Mutating an antibody Fv against a DUF5069 domain-containing protein

The starting design was an antibody Fv that sat across a patch of helices and loops on a DUF5069 domain-containing protein from the Terrabacteria group, with both of its chains in contact. All structures here were modeled, so every effect on binding should be read as a prediction and not a measurement.

The target, possibly a single domain of the protein: MSPENNSSSEEEFQPRPRDLVIGGIPWIARMSDKARAKANGSIGEYIYPCPVDRRVLAELGISAEEFLAMSVQVETDAALVEQVRERRQNPPEAVDA

The starting Fv: VH: EVQLLESGGGLVQPGGSLRLSCAASGFDFSEYTMNWVRQAPGKGLEWVSSIANGDSTTYYADSLKGRFTISRDNSKNTLYLQMNSLRAEDTAVYYCARTFLFTLDIWGQGTLVTVSS VL: QSVLTQPPSASGTPGQRVTISCTGTSSNIGFFGNISWYQQLPGTAPKLLIYGNPGRPSGVPNRFSGSKSGTSASLAISGLRSEDFADYYCGTFDFAENESVFGGGTRLEIK

Predicted structure:
Amino acid sequence: MSPENNSSSEEEFQPRPRDLVIGGIPWIARMSDKARAKANGSIGEYIYPCPVDRRVLAELGISAEEFLAMSVQVETDAALVEQVRERRQNPPEAVDA
Amino acid sequence: EVQLLESGGGLVQPGGSLRLSCAASGFDFSEYTMNWVRQAPGKGLEWVSSIANGDSTTYYADSLKGRFTISRDNSKNTLYLQMNSLRAEDTAVYYCARTFLFTLDIWGQGTLVTVSS
Amino acid sequence: QSVLTQPPSASGTPGQRVTISCTGTSSNIGFFGNISWYQQLPGTAPKLLIYGNPGRPSGVPNRFSGSKSGTSASLAISGLRSEDFADYYCGTFDFAENESVFGGGTRLEIK
């Protein structure tokens, strides 16, 4: 039995809609779906970071690599929103490494 | 306390030039996209220009047509708007505003620019 | 003129509820989903009222609420008070134009 065919064998990856806003932050729901799909090799023909992703990341002050790591690390949209807000509010040197 | 304070407005003749300043305090200025928004007397809000955090990429409303230049000096926590070839329709209160999450969350009190003979 | 369309005026009586509409296009409200509302009291600068629809900044009462459907958004104000007399602007970021855009504004009068 092939493990990649457990529950969604013929469906291509699709991120959530462009206009979904979570925690008052546009695009990051969709962008996090793409980031996780890139990390696990399932992104297909979608691009991370695409031109819109780069514009949003610039506004948030978060690199594409950092946002991908956040997206993989958290289990919920609420946790993602919290990390984006904390990262945006804190200078990098203020966060314990 | 977060504050934005505009200055440099005044009366100027058509074809003249003026430089507006916006002094920022109470937050890390360099981490935020900054904006100019104007409001002609009795009219609505009109976005003029923004300058990004990070690489300082600039954006302008089509109505500027190369007449206005936005800039920032992060070491002085100051935003600027250089306005050239001024016209009567540029008469407005000019507001400095900070972007947070694609939203203008902090506004200054504005500075009046009057373009009149 | 304005990319976003608002009624030029609205009115209500104290204690009642009013809604203010904001209509955009598939390239702004319908694309990015980001919509904000600003209140401008007479003689003052605008201030943020609603962000990211339906987010509310600290200090904004919960009687102000936003909603969005398709290419349109609404600001609802319940329990109207005399201090709600102001101009209200919707705003969003338009990725097709790379600019912030505003509605033409709605003057709310309290009768």

Numbering runs sequentially along each chain, and residues without a chain label belong to the target. In the middle of the site, heavy-chain L101 and F102 lay against I25, P26, V56 and E59. Light-chain F31, F32 and F95 covered R18, P26, W27, V52, R55 and V56. Heavy-chain Y32 and F100 leaned on R88, and polar links included heavy-chain T33 to E59 and light-chain K68 to D19.

Heavy-chain N53G + light-chain F32R was computed to be strongly unfavorable. The asparagine in CDR-H2 had hydrogen-bonded to the A58 backbone, and the phenylalanine in CDR-L1 had rested on P26, W27 and V56. The mutant could not be placed reliably, so its contacts were unknown. Glycine has no side chain to make that bond, and arginine plausibly suited the nonpolar patch poorly.

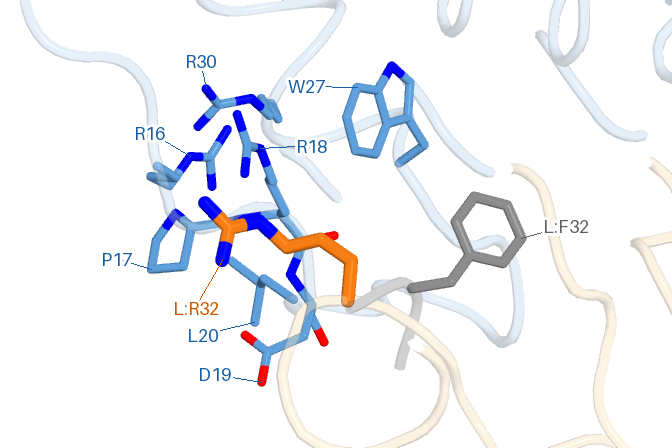
Light-chain F32R laid onto the earlier design's pose near R18, D19 and W27, with the old side chain gray, the new one orange and target residues blue. Here and below, any dashes link polar atoms that lie close in one sampled model; the discussion ignores those that don't recur across predictions.

With heavy-chain Y32L + light-chain F31S, predicted binding was reduced. The CDR-H1 tyrosine had lain against R88, and the CDR-L1 phenylalanine against R18 and W27. Leucine and serine only grazed those residues. Flat rings pack well on arginine and tryptophan, so losing either ring may have mattered.

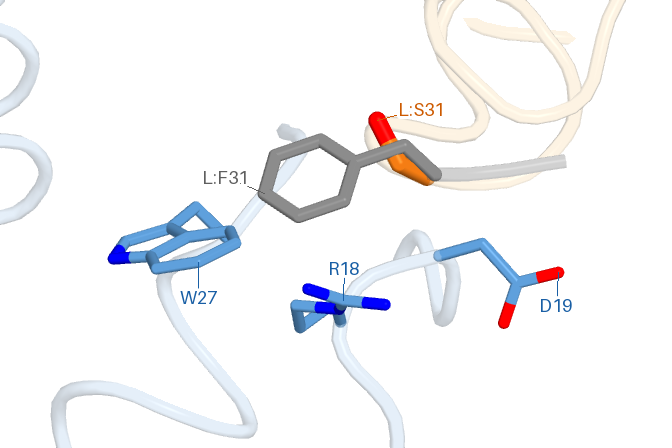
Light-chain F31S with target residues R18, D19 and W27.

Heavy-chain T33D + Y59I sharply reduced predicted binding, and no dependable pose emerged. The threonine had hydrogen-bonded to E59, while the CDR-H2 tyrosine had both bonded to R55 and packed against it. Aspartate would probably be repelled by the glutamate, and isoleucine offers arginine neither a hydroxyl nor a ring.

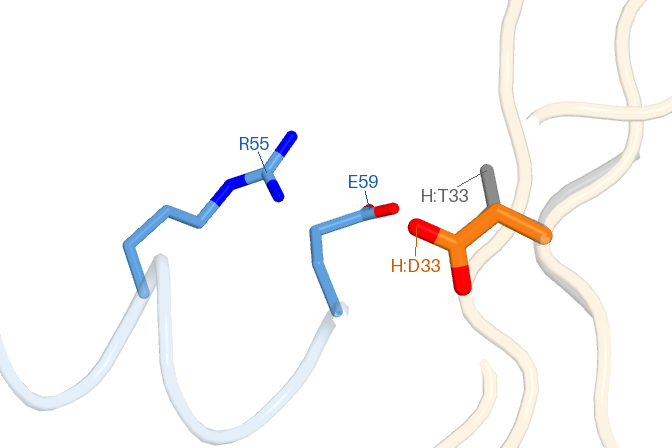
Heavy-chain T33D laid onto the earlier design's pose, with R55 and E59.

Light-chain F32L + G33T was also computed to be highly unfavorable, leaving the placement uncertain. Leucine kept the nonpolar character of the ring that had covered P26, W27 and V56, but not its broad face. The glycine had only brushed D19 and V21, though a branched side chain there might have crowded the interface or strained CDR-L1.

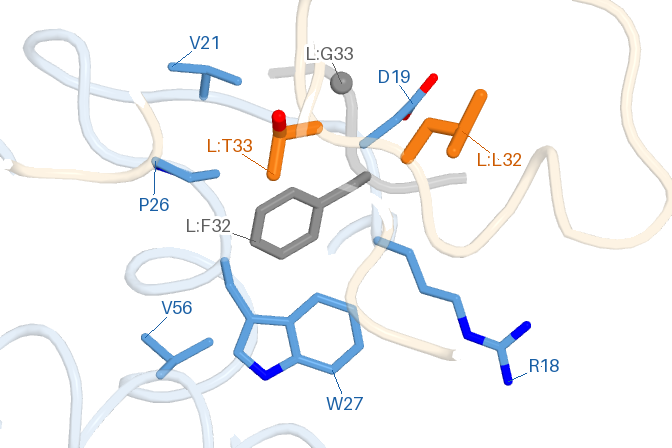
Light-chain F32L + G33T laid onto the earlier design's pose, with D19, V21, P26, W27 and V56.

Predicted binding fell for light-chain F31L + F93V. Leucine lost the packing on R18 and W27, keeping only faint contact with R18 and D19. In CDR-L3, valine packed on R55 and E59, where phenylalanine had hardly reached R55. The pose shifted: heavy-chain E31 gained a salt bridge to R87, but heavy-chain T33 let go of E59 and heavy-chain L101 came off I25. The new contacts apparently did not cover the losses.

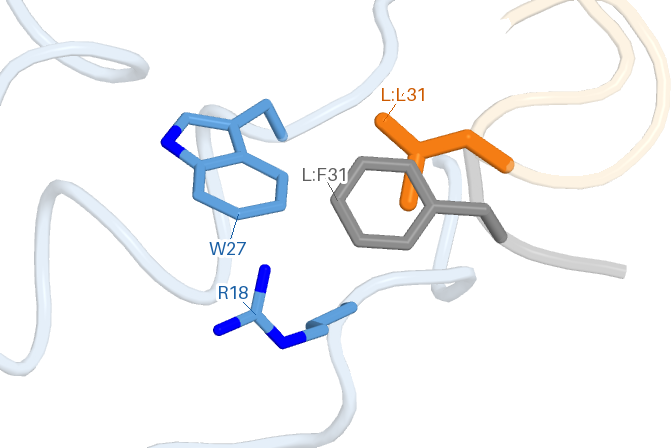
Light-chain F31L beside R18 and W27.

Heavy-chain L101Y + light-chain F32K was computed to be unfavorable. The CDR-H3 tyrosine left I25 for L60 and R88 and made a backbone hydrogen bond with E59. Lysine gave up the phenylalanine's hold on P26, W27 and V56 and merely skimmed V21. The Fv shifted, and light-chain N34 lost P26 too, so leaving that nonpolar patch was a likely cost.

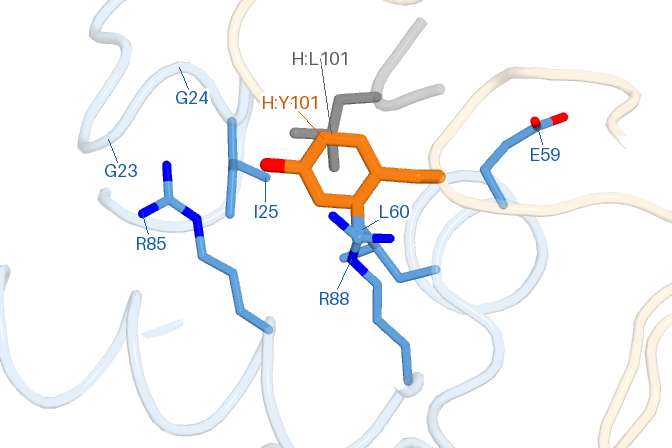
Heavy-chain L101Y among I25, E59, L60 and R88.

For heavy-chain Y59D + T99H, predicted binding was reduced. Aspartate made no lasting target contact, although its charge might seem a match for the tyrosine's partner, R55. Histidine in CDR-H3 hydrogen-bonded to E59, which threonine had scarcely touched, but the bonds from heavy-chain T33 to E59 and heavy-chain N53 to A58 disappeared. It looked like an exchange of partners at E59, with the tyrosine's contacts lost on top.

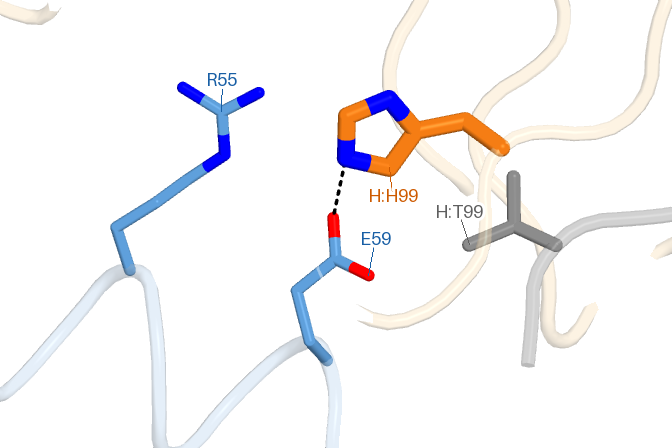
Heavy-chain T99H with R55 and E59.

Heavy-chain L101I + light-chain G30E improved predicted binding and became the running best, carrying both mutations forward. Isoleucine kept leucine's contact with I25 and added P26 and L60, suggesting that its earlier branch point fitted this nonpolar spot better. The CDR-L1 glutamate, like the glycine, only grazed D19. Elsewhere, heavy-chain D28 and E31 gained packing on Q89 and R88, and heavy-chain N53 bonded to the E59 backbone, while light-chain F32 lost V56. Isoleucine offered the clearer explanation, but neither mutation was tested alone.

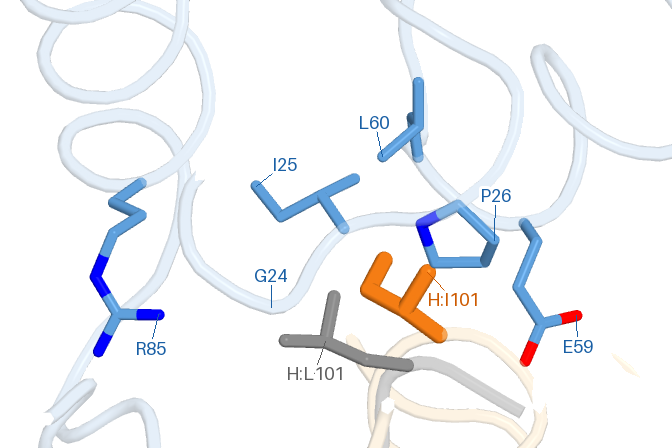
Heavy-chain L101I with I25, P26, E59 and L60.

On that background, heavy-chain F102L + light-chain G33A was computed to be very unfavorable and gave no trustworthy pose. The CDR-H3 phenylalanine had spanned R55, V56 and E59, a stretch of helix that leucine may have been too small to cover. Alanine added only a methyl group near D19 and V21, but that could matter if the loop needed glycine's backbone freedom.

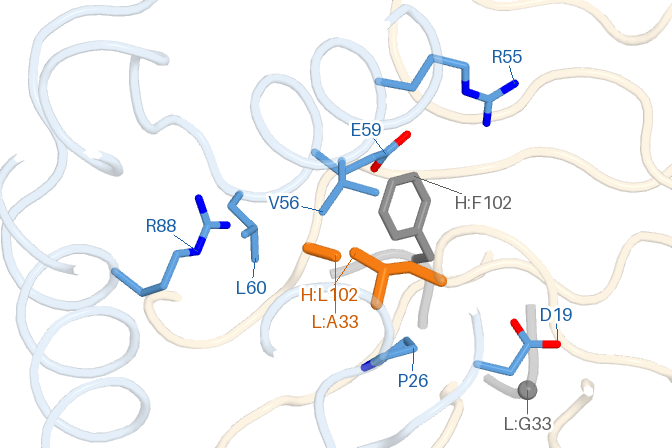
Heavy-chain F102L + light-chain G33A, with D19, P26, R55, V56 and E59.

Heavy-chain Y32N + light-chain F31Y reduced predicted binding. Asparagine hydrogen-bonded to R88 but lost the tyrosine's packing there and its bond to the Q89 backbone. Nearby, heavy-chain G26 and D28 released N90 and Q89. The new light-chain tyrosine packed on and bonded to R18, without the phenylalanine's contacts to W27 and V52. Both sites lost packing, so the cause could not be assigned.

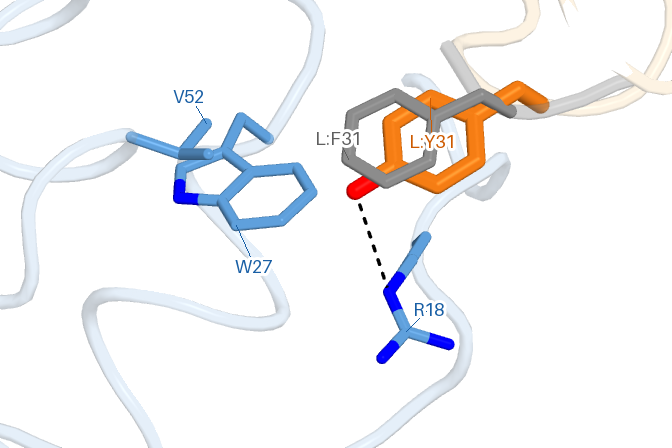
Light-chain F31Y with R18, W27 and V52.

A large drop in predicted binding came with heavy-chain Y32F + light-chain N98M. Phenylalanine hardly met R88 and lacked the bond to Q89, and the same neighboring CDR-H1 contacts were lost. In CDR-L3, methionine packed on R55 where asparagine had hydrogen-bonded to it. Each mutation removed a polar group, suggesting that nonpolar bulk was a poor substitute at one or both sites.

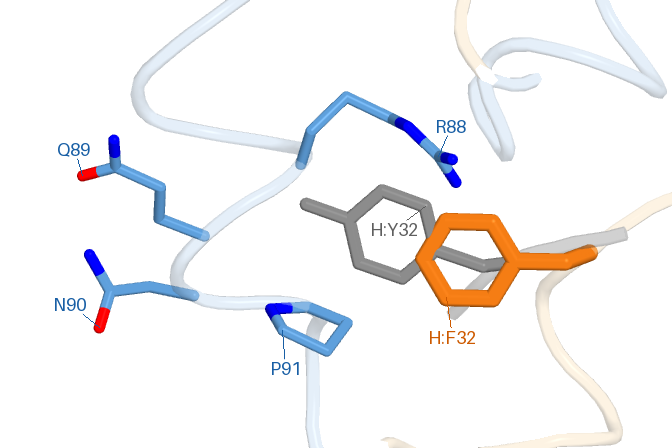
Heavy-chain Y32F beside R88, Q89, N90 and P91.

Light-chain F31Y + N34G was computed to be favorable, and both mutations joined the running best. This time the tyrosine retained the packing on R18, W27 and V52. Glycine only brushed V21 and P26, giving up asparagine's packing on the proline. The gains lay elsewhere: light-chain Y51 bonded to R85 and packed on P92, and light-chain R56 made a backbone bond with D96, although light-chain S58 lost packing on E93. The mutated residues' own contacts did not explain the improvement, but glycine may have let the light chain settle differently.

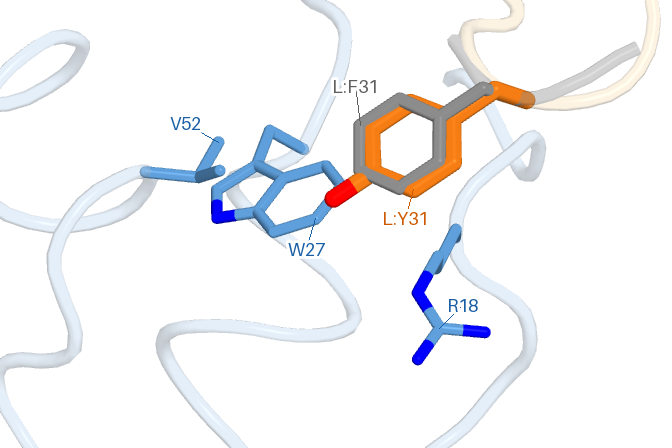
Light-chain F31Y shown against R18, W27 and V52.

Predicted binding was greatly reduced by heavy-chain N53W + light-chain F95L. Tryptophan kept the bond to the E59 backbone and added packing on E59 and G61. Leucine, however, only skimmed W27 and V52, whereas the CDR-L3 phenylalanine had covered V52, R55 and V56. That lost cover was a plausible cause, along with heavy-chain V2 and D28 leaving N90 and Q89.

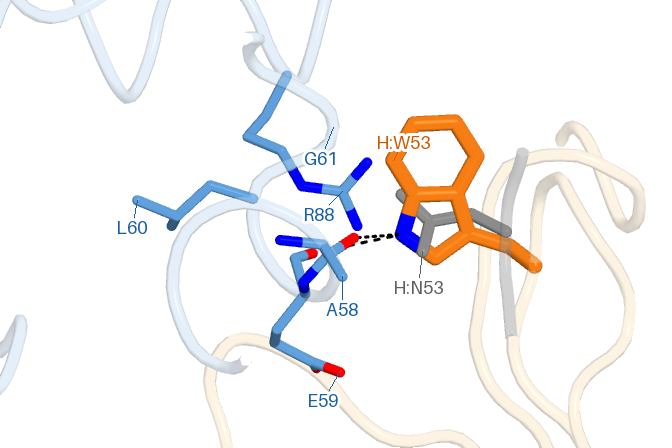
Heavy-chain N53W with A58, E59, L60 and G61.

Heavy-chain I101F + light-chain N98A was computed to be strongly unfavorable, with no reliable placement. Isoleucine had fitted against I25, P26 and L60, where a ring might sit less well. Alanine could not reproduce asparagine's hydrogen bond to R55.

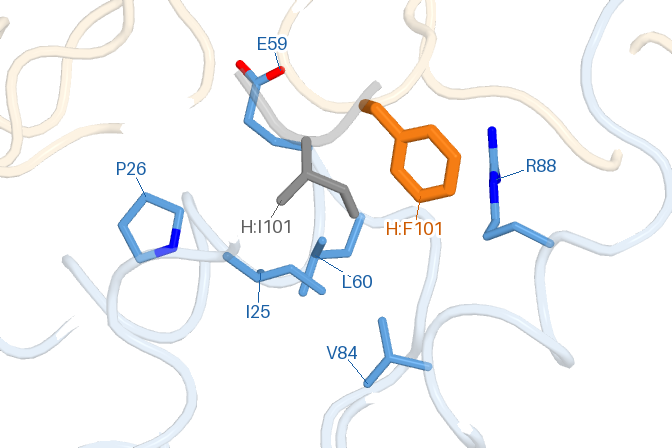
Heavy-chain I101F among I25, P26, L60 and V84.

Heavy-chain A52W + N53W lowered predicted binding. In CDR-H2, the first tryptophan reached A58, where alanine had made no stable contact. The second bonded to the backbone of A58 as well as E59 and packed on G61. Light-chain R56 lost its bond with D96, but otherwise the contacts gave little reason for the decline.

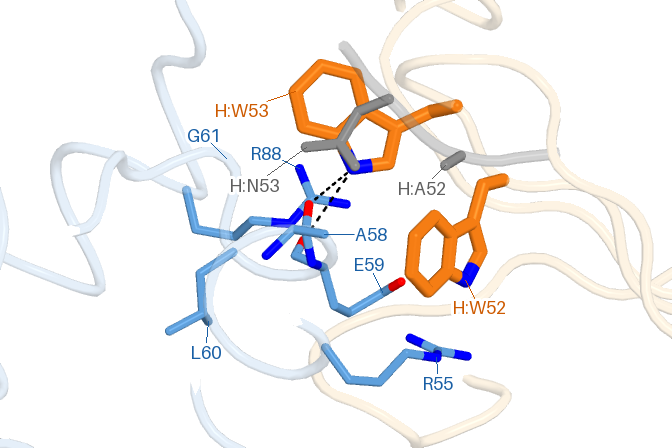
Heavy-chain A52W + N53W with R55, A58, E59 and G61.

With light-chain A96L + N98A, predicted binding was severely reduced and the pose was unresolved. The original alanine had no consistent target contact, so leucine there removed none, though it may have disturbed CDR-L3. The loss of asparagine's bond to R55 was again a suspect.

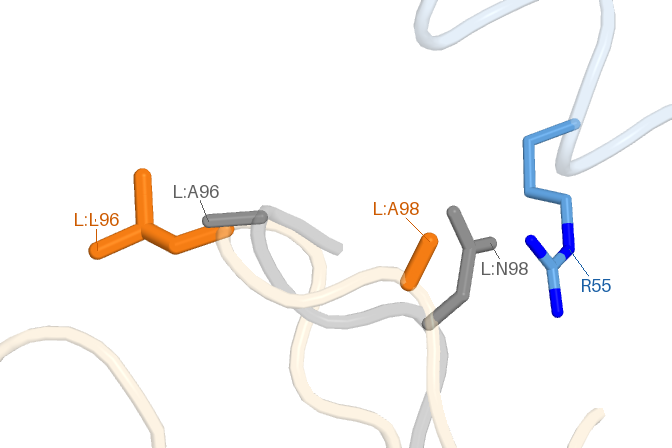
Light-chain A96L + N98A with R55.

Heavy-chain F102L + light-chain N98A was computed to be very unfavorable and could not be positioned with confidence. It removed both the ring on R55, V56 and E59 and the amide bonded to R55, probably weakening the hold on that arginine from both chains.

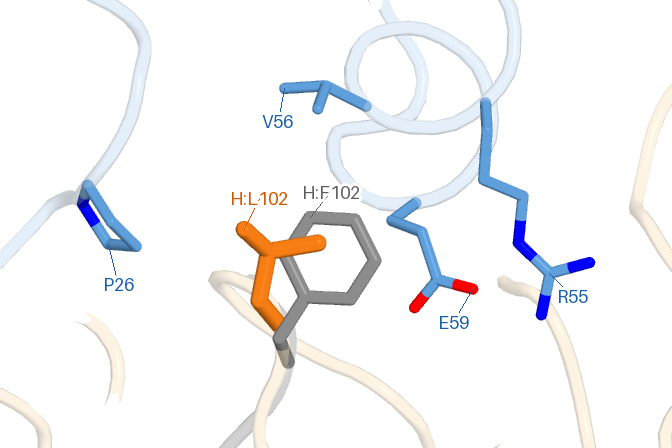
Heavy-chain F102L with P26, R55, V56 and E59.

Predicted binding declined with heavy-chain F27L + I101F. The CDR-H1 position remained marginal, with leucine grazing N90 where phenylalanine had grazed Q89 and N90. The new CDR-H3 ring kept I25 and L60 but traded P26 for V84. Heavy-chain E31 lost packing on R88, and light-chain Y51 lost R85 and V95. A ring could evidently be accommodated, but perhaps at the expense of the surrounding fit.

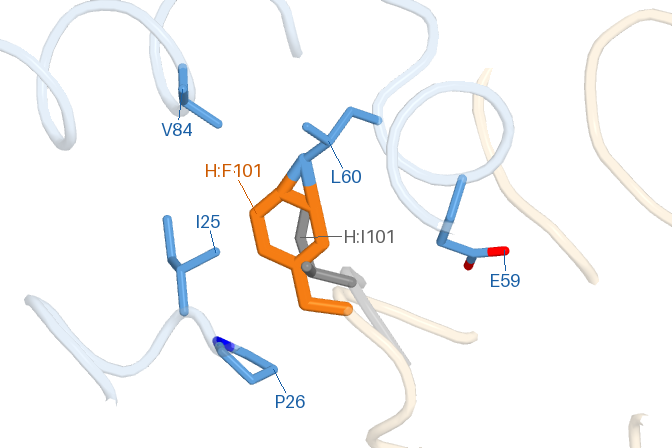
Heavy-chain I101F with I25, P26, E59, L60 and V84.

The best design overall carried heavy-chain L101I and light-chain G30E + F31Y + N34G. Its predicted binding was greatly improved over the start, and its interface was modeled with confidence.

Its sequence: VH: EVQLLESGGGLVQPGGSLRLSCAASGFDFSEYTMNWVRQAPGKGLEWVSSIANGDSTTYYADSLKGRFTISRDNSKNTLYLQMNSLRAEDTAVYYCARTFIFTLDIWGQGTLVTVSS VL: QSVLTQPPSASGTPGQRVTISCTGTSSNIEYFGGISWYQQLPGTAPKLLIYGNPGRPSGVPNRFSGSKSGTSASLAISGLRSEDFADYYCGTFDFAENESVFGGGTRLEIK

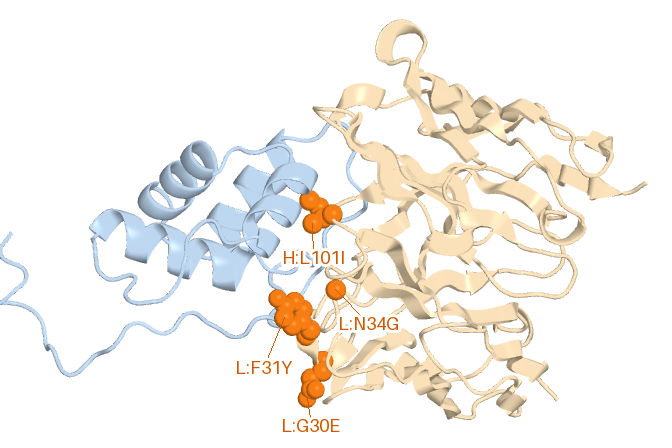
The whole final complex, with the target pale blue, the binder pale orange and the side chains that differ from the start as orange spheres.

Since every mutant paired two mutations, the preferences at single positions remained inferences. For the core, the predictions favored isoleucine at heavy-chain 101 against I25, P26 and L60, surrounded by aromatics. These were phenylalanine at heavy-chain 102 and light-chain 95 on the helix bearing R55 and V56, phenylalanine at light-chain 32 on P26 and W27, and tyrosine or phenylalanine at light-chain 31 on R18 and W27.

Around that core, they favored side chains able to hydrogen-bond: heavy-chain Y32 at R88 and Q89, heavy-chain T33 and N53 at E59, and light-chain N98 at R55. They also favored keeping heavy-chain Y59 and light-chain G33, while the best design had glycine at light-chain 34 and used light-chain Y51 and CDR-L2 to engage the loop from P92 to D96. What they disfavored was shrinking the contact aromatics, putting positive charge on the P26 and W27 patch or an acid beside E59, removing the amide that met R55, and adding bulky rings at heavy-chain 52, 53 or 101, even where those made new contacts.